Researcher: The target is a cytochrome c domain-containing protein from Acidiferrobacter sp. SPIII_3.

Target sequence: MAPPVAAPGQSANPKLVAAGRKLFMGGKIADHLPACMACHGATGRGLLPWFPRLAGQHQAYVIAQLQAFKDKTRTNDPHAIMRTVAGKLSTAQMTALAAYVHTL

Starting nanobody sequence: DVQLVESGGGLVQPGGSLRLSCAASGDLFGVILMGWYRQAPGKQRELVATILIGGLLNYADSVKGRFTISRDNAKNTVYLQMNSLRPEDTAVYYCNAFIRRSLDRAVDYWGQGTLVTVSS

Backbone model:
Amino acid sequence: MAPPVAAPGQSANPKLVAAGRKLFMGGKIADHLPACMACHGATGRGLLPWFPRLAGQHQAYVIAQLQAFKDKTRTNDPHAIMRTVAGKLSTAQMTALAAYVHTL
Amino acid sequence: DVQLVESGGGLVQPGGSLRLSCAASGDLFGVILMGWYRQAPGKQRELVATILIGGLLNYADSVKGRFTISRDNAKNTVYLQMNSLRPEDTAVYYCNAFIRRSLDRAVDYWGQGTLVTVSS
Repeated sequence: MAPPVAAPGQSANPKLVAAGRKLFMGGKIADHLPACMACHGATGRGLLPWFPRLAGQHQAYVIAQLQAFKDKTRTNDPHAIMRTVAGKLSTAQMTALAAYVHTL
Repeated sequence: DVQLVESGGGLVQPGGSLRLSCAASGDLFGVILMGWYRQAPGKQRELVATILIGGLLNYADSVKGRFTISRDNAKNTVYLQMNSLRPEDTAVYYCNAFIRRSLDRAVDYWGQGTLVTVSS
């Protein structure tokens, strides 16, 4: 089931959105964290069935799904890619990413 | 096109070590991940270890602390160092490359497999 899509640009926290954009577009080389856009696309549209759409997604849902990958309670990712990625994300990084993809 | 060639399998006693190699050739642009899977008789193929673009590693719980995946980018070769081998590690080991070919397409490539037998 595809999650509902919210209207772009409705985030209230510009600093948080900017932090999320930095992670989404460039990852974090020091942690070997790849850019999210490498799989999900620069606009967050994804590539089904492997990389779901993130553009406009509700922030609470994104955080919950990243946490579920980290906890390994969501396991439908190809080659465990999102379990691997989410395993390296802090709660602060998950929150920033969620704020950014909501604006897409 | 991409070809993956595994080597290094064989017969080993429990507690022993093997190093598997996977030489990759062809059009490697767009690699998302490379990794090792294994399939024991009567079982489904299972993830053993992966290297994601950027260098993040992932291991199956059953092999953590005993197996190490690494990559030599200059040789386009991925390795699986297998230590403290157990009879339950007996399987055909397959190299995988998962590659984004275009905006709309991603493709899995698989090697032929190399047999690892750990005798009890």

Modeller: All structures and binding outcomes here come from computed models of the complex, not from measurement.

Researcher: Numbering each chain sequentially, does phenylalanine in place of the binder's Leu56 improve or spoil binding?

Modeller: It is predicted to spoil it badly. In CDR2, the leucine lies against the target's His32, Leu33, Pro34, Thr84 and Lys88. Phenylalanine yields no reliable docking arrangement, perhaps because its rigid ring cannot fit among them.

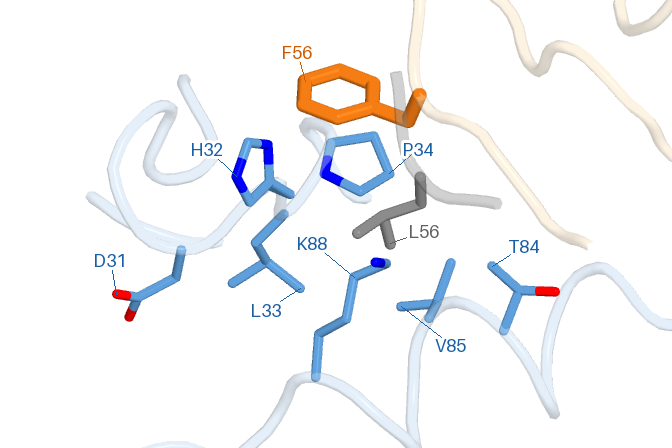
Phenylalanine (orange) in place of Leu56 (gray), with target residues in blue, including His32, Leu33, Pro34, Thr84 and Lys88. These views use one predicted model apiece and draw its polar contacts as dashes; the description keeps to bonds found in a majority of the models.

Researcher: With methionine in place of Ile53, is the nanobody a tighter or looser binder?

Modeller: Tighter, by prediction. This CDR2 residue keeps its contact with the target's Pro34 and now also reaches Ala38. A longer, flexible, nonpolar chain probably covers this patch better. The variant becomes the current lead.

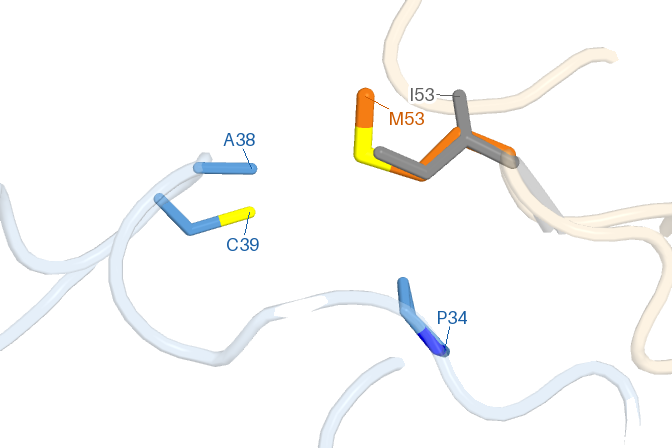
Methionine in place of Ile53, with the target's Pro34, Ala38 and Cys39.

Researcher: Is alanine in place of Asp104 bad news for binding?

Modeller: The prediction is neither good nor bad. The CDR3 aspartate only grazes the target's Leu47, and alanine grazes both Leu47 and Trp50. The charge seems to matter little here, and Asp104 stays.

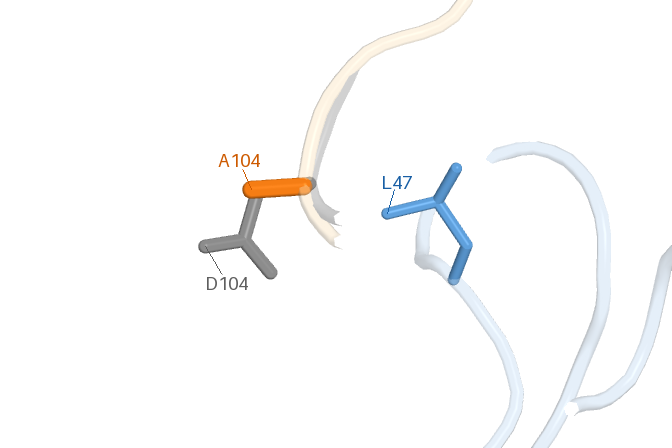
Alanine in place of Asp104, with the target's Leu47.

Researcher: What consequence does threonine in place of Leu103 have?

Modeller: Essentially none for predicted binding. Either side chain at this CDR3 position just brushes the target's Leu47, so a smaller, more polar residue probably has little to lose. The current lead stands.

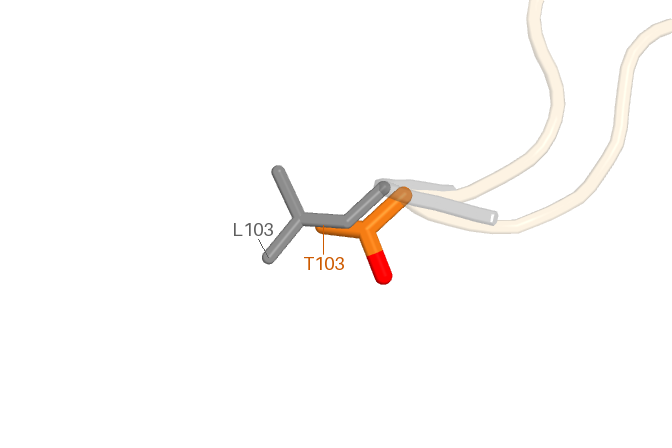
Threonine in place of Leu103, with no target residue near enough to draw.

Researcher: What is the expected outcome of leucine in place of Ser102?

Modeller: Likely comparable to the current lead. The CDR3 serine skims the target's Leu47, while leucine finds no lasting contact. The binder's Asp104 settles against that same Leu47, but its Leu33 and Phe98 lose the target's Ile81 and Phe51, respectively. These shifts may cancel out, and the change is dropped.

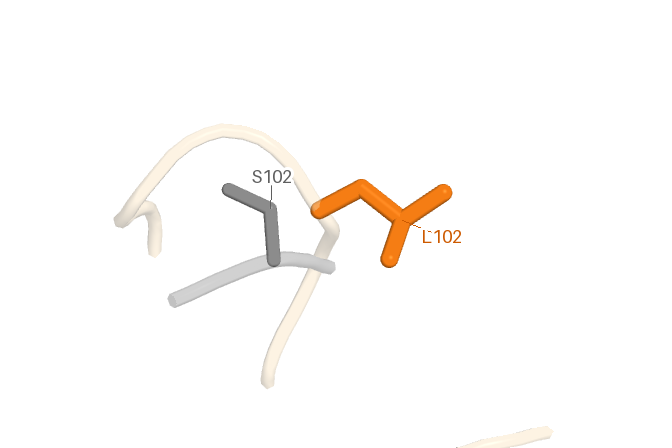
Leucine in place of Ser102, with no target residue within drawing range.

Researcher: Does lysine in place of Asp108 leave binding unchanged?

Modeller: No, predicted binding goes down. The CDR3 aspartate hydrogen-bonds to the target's His79, whereas lysine rests against Trp50. The binder's Tyr37 switches its hydrogen bond to the backbone of His79, and its Thr50 gains a bond to that histidine. Meanwhile, Met53 and Phe98 lose the target's Pro34 and Ile81, respectively. The new contacts apparently fail to compensate, so aspartate stays.

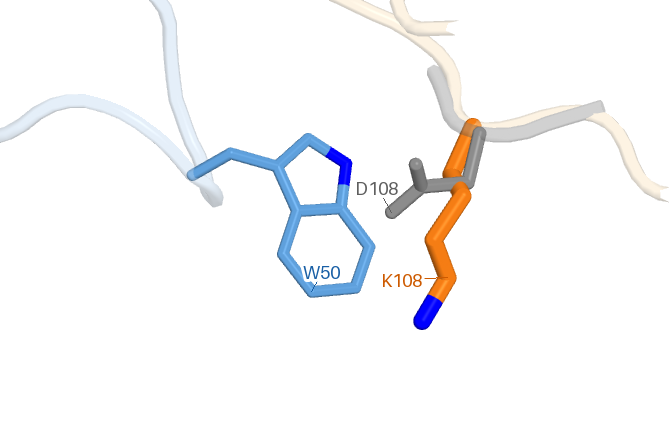
Lysine in place of Asp108, with the old binder laid onto the new pose and the target's Trp50 shown.

Researcher: Does serine in place of Leu56 tend to help or harm binding?

Modeller: It tends to harm it in the models. Serine hydrogen-bonds to the backbone of the target's His32 but gives up leucine's packing against His32, Leu33, Thr84 and Lys88, although the binder's Leu52 picks up Thr84. Together with phenylalanine, this suggests a site suited to a medium-sized aliphatic chain. Leucine is kept.

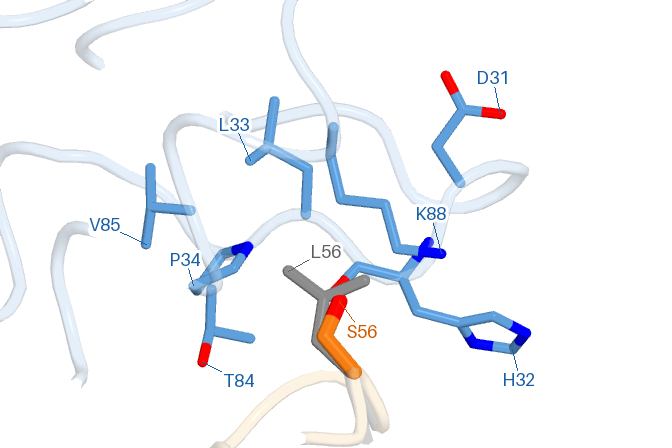
Serine in place of Leu56, with target residues including His32, Leu33, Thr84 and Lys88.

Researcher: Is the variant with arginine in place of the binder's Leu33 tighter or looser?

Modeller: Far looser, by prediction, and it is discarded. The CDR1 leucine sits against the target's His79 and Ile81, while the arginine variant cannot be placed with confidence. A long, charged chain is probably hard to bury beside that isoleucine.

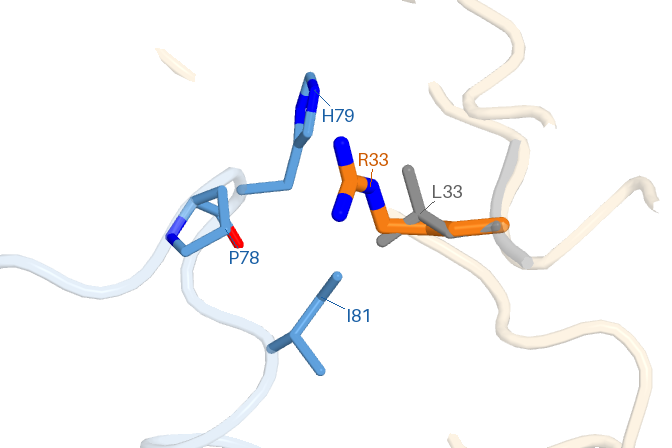
Arginine in place of Leu33, laid onto the earlier design's pose, with the target's Pro78, His79 and Ile81.

Researcher: Is glutamate in place of Arg100 bad news?

Modeller: Yes, the predicted loss is large. From CDR3, arginine hydrogen-bonds to the backbone of the target's Ala38 and Cys39 and leans on Leu47. Glutamate keeps only the Leu47 contact. It cannot donate hydrogen bonds to backbone carbonyls and may repel them. The binder's Leu56 and Phe98 gain the target's Val85 and Pro78, respectively, but that is apparently not enough, and arginine stays.

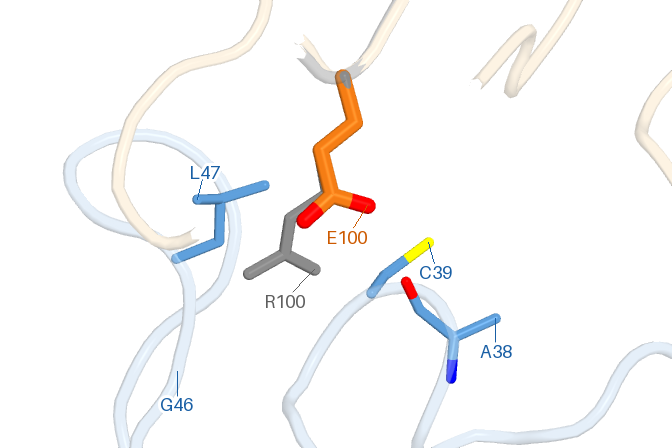
Glutamate in place of Arg100, with the target's Ala38, Cys39, Gly46 and Leu47.

Researcher: What does aspartate in place of Phe98 do to binding?

Modeller: Predicted binding becomes much weaker. This CDR3 ring nestles among the target's Trp50, Phe51, His79 and Ile81, and with aspartate no dependable pose emerges. A small, charged group presumably leaves this largely hydrophobic site unfilled and is costly to strip of water. Phenylalanine remains.

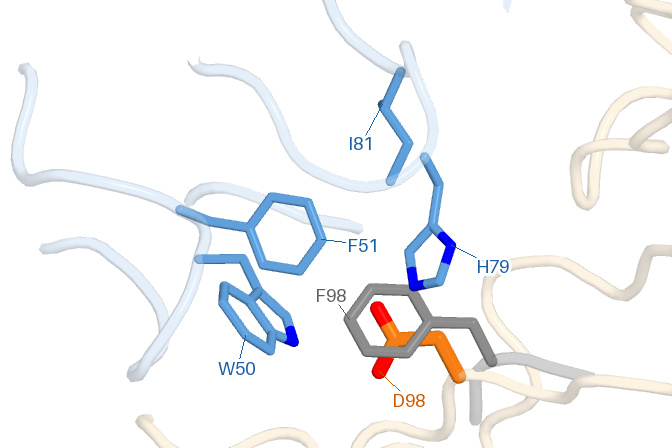
Aspartate in place of Phe98, with the target's Trp50, Phe51, His79 and Ile81.

Researcher: What should we expect from threonine in place of Asn96?

Modeller: Binding is likely on a par with the current lead. Both small polar residues make only glancing contact with the target's His79 from the base of CDR3. The binder's Phe98 gains the target's Pro78 without evident benefit, so Asn96 is retained.

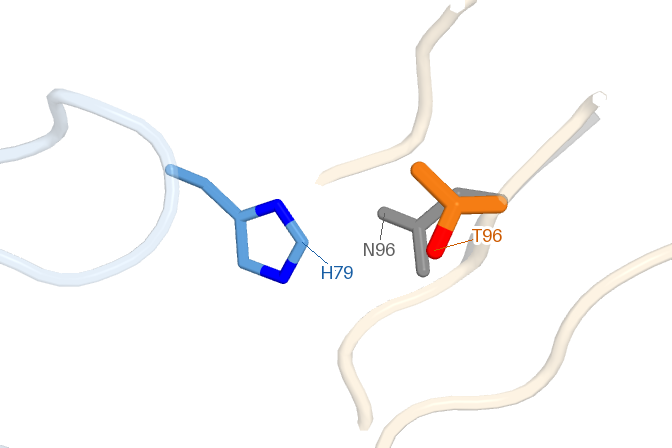
Threonine in place of Asn96, with the target's His79.

Researcher: Is binding unchanged with proline in place of Asn58?

Modeller: No, it is predicted to fall sharply. Asparagine meets the target's Thr84 from CDR2, and the proline variant has no trustworthy pose. Proline restricts the backbone and lacks an amide hydrogen, so it may distort the strand supporting the loop. It is not adopted.

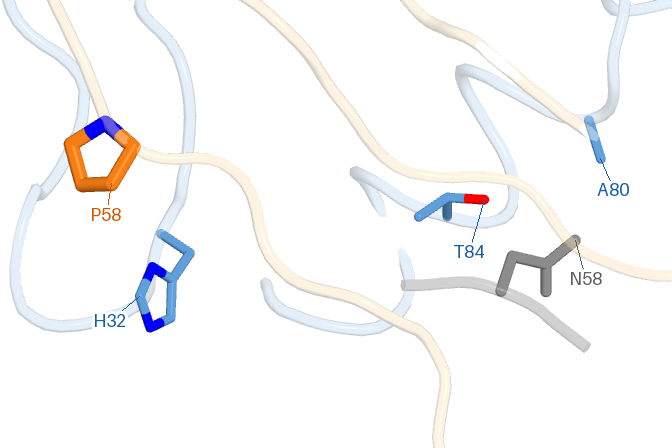
Proline in place of Asn58, laid onto the earlier design's pose, with the target's His32, Ala80 and Thr84.

Researcher: Does proline in place of Leu52 improve or spoil binding?

Modeller: The models say it spoils it severely. Leucine bridges the target's Pro34 and Ile81, and with proline the docking becomes uncertain. The change probably removes that nonpolar bridge and may also bend CDR2. The current lead stands.

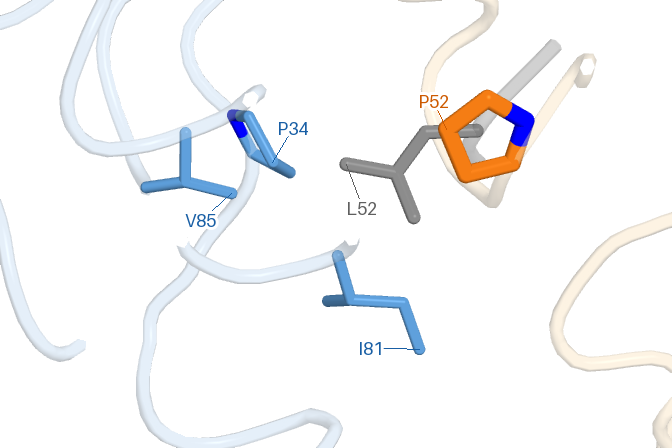
Proline in place of Leu52, with the target's Pro34, Ile81 and Val85.

Researcher: Does tyrosine in place of Leu52 give a tighter or looser binder?

Modeller: A looser one is predicted. Tyrosine hydrogen-bonds to the target's Thr84 and the backbone of His79 and Ala80, and lies against Ile81 and Thr84, but it gives up Pro34. Although the binder's Leu56 gains the target's Val85, its Leu33 and Phe98 both lose Ile81. The new bonds seem not to repay the disturbed hydrophobic packing, so leucine stays.

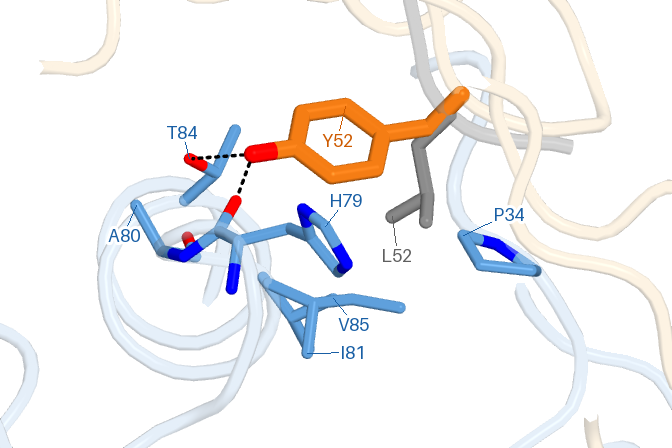
Tyrosine in place of Leu52, with target residues including Pro34, His79, Ala80, Ile81 and Thr84.

Researcher: Is tyrosine in place of Ile32 bad news for the binder?

Modeller: No, the prediction is good news. The CDR1 isoleucine touches the target's Phe51, and tyrosine keeps that contact while extending to Cys39. The broader aromatic surface seems to outweigh the loss of the hydrogen bond from the binder's Arg100 to the Cys39 backbone. Tyr32 joins Met53 in the current lead.

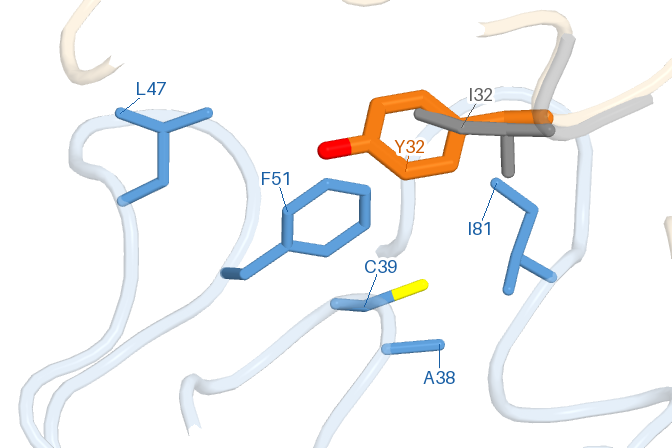
Tyrosine in place of Ile32, with target residues including Cys39 and Phe51.

Researcher: What consequence does isoleucine in place of the binder's Leu33 have?

Modeller: Predicted binding becomes stronger, and the change is kept. In the current lead, this leucine reaches only the target's His79, whereas isoleucine meets Ile81 as well. The binder's framework Leu47 loses its contact with His79. Unlike arginine, isoleucine preserves the size and nonpolar character, and its different branching probably fits better.

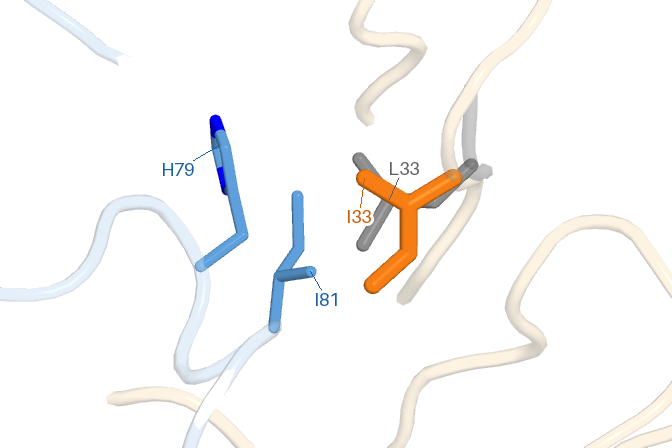
Isoleucine in place of Leu33, with the target's His79 and Ile81.

Researcher: Which design is best overall?

Modeller: The one combining Tyr32, Ile33 and Met53. It is predicted to bind far better than the starting nanobody, with a confidently modelled interface.

Final sequence: DVQLVESGGGLVQPGGSLRLSCAASGDLFGVYIMGWYRQAPGKQRELVATILMGGLLNYADSVKGRFTISRDNAKNTVYLQMNSLRPEDTAVYYCNAFIRRSLDRAVDYWGQGTLVTVSS

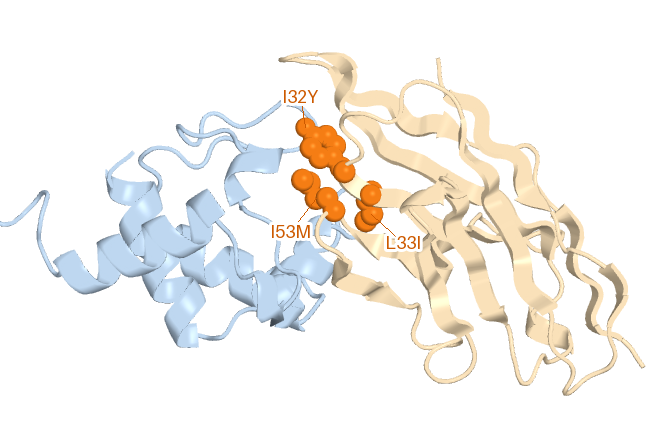
The whole final complex, with the target pale blue, the binder pale orange and the side chains that differ from the start as orange spheres.

Researcher: What does this target want from a binder?

Modeller: The predictions favor well-fitted hydrophobic contacts. Around the target's Trp50, His79 and Ile81, they favor an aromatic ring at binder position 98, with isoleucine at 33 also meeting His79 and Ile81. Tyrosine at 32 covers the target's Cys39 and Phe51. In CDR2, they favor leucine at 52 between the target's Pro34 and Ile81, methionine at 53 reaching Ala38, and leucine at 56 against His32, Thr84 and Lys88.

The target's His79 also draws polar partners, hydrogen-bonding to the binder's Tyr37, Asn96 and Asp108 in the final model. Arginine is preferred to glutamate at binder position 100, although its early contacts are not evident in that model. Positions 102 to 104 seem indifferent to the changes tried, as does 96 to threonine.

The predictions disfavor arginine at 33, aspartate at 98, charge reversal at 100 or 108, proline at 52 or 58, and aromatic bulk at 52 or 56. At both 52 and 56, trading leucine's packing for new hydrogen bonds is expected to weaken binding.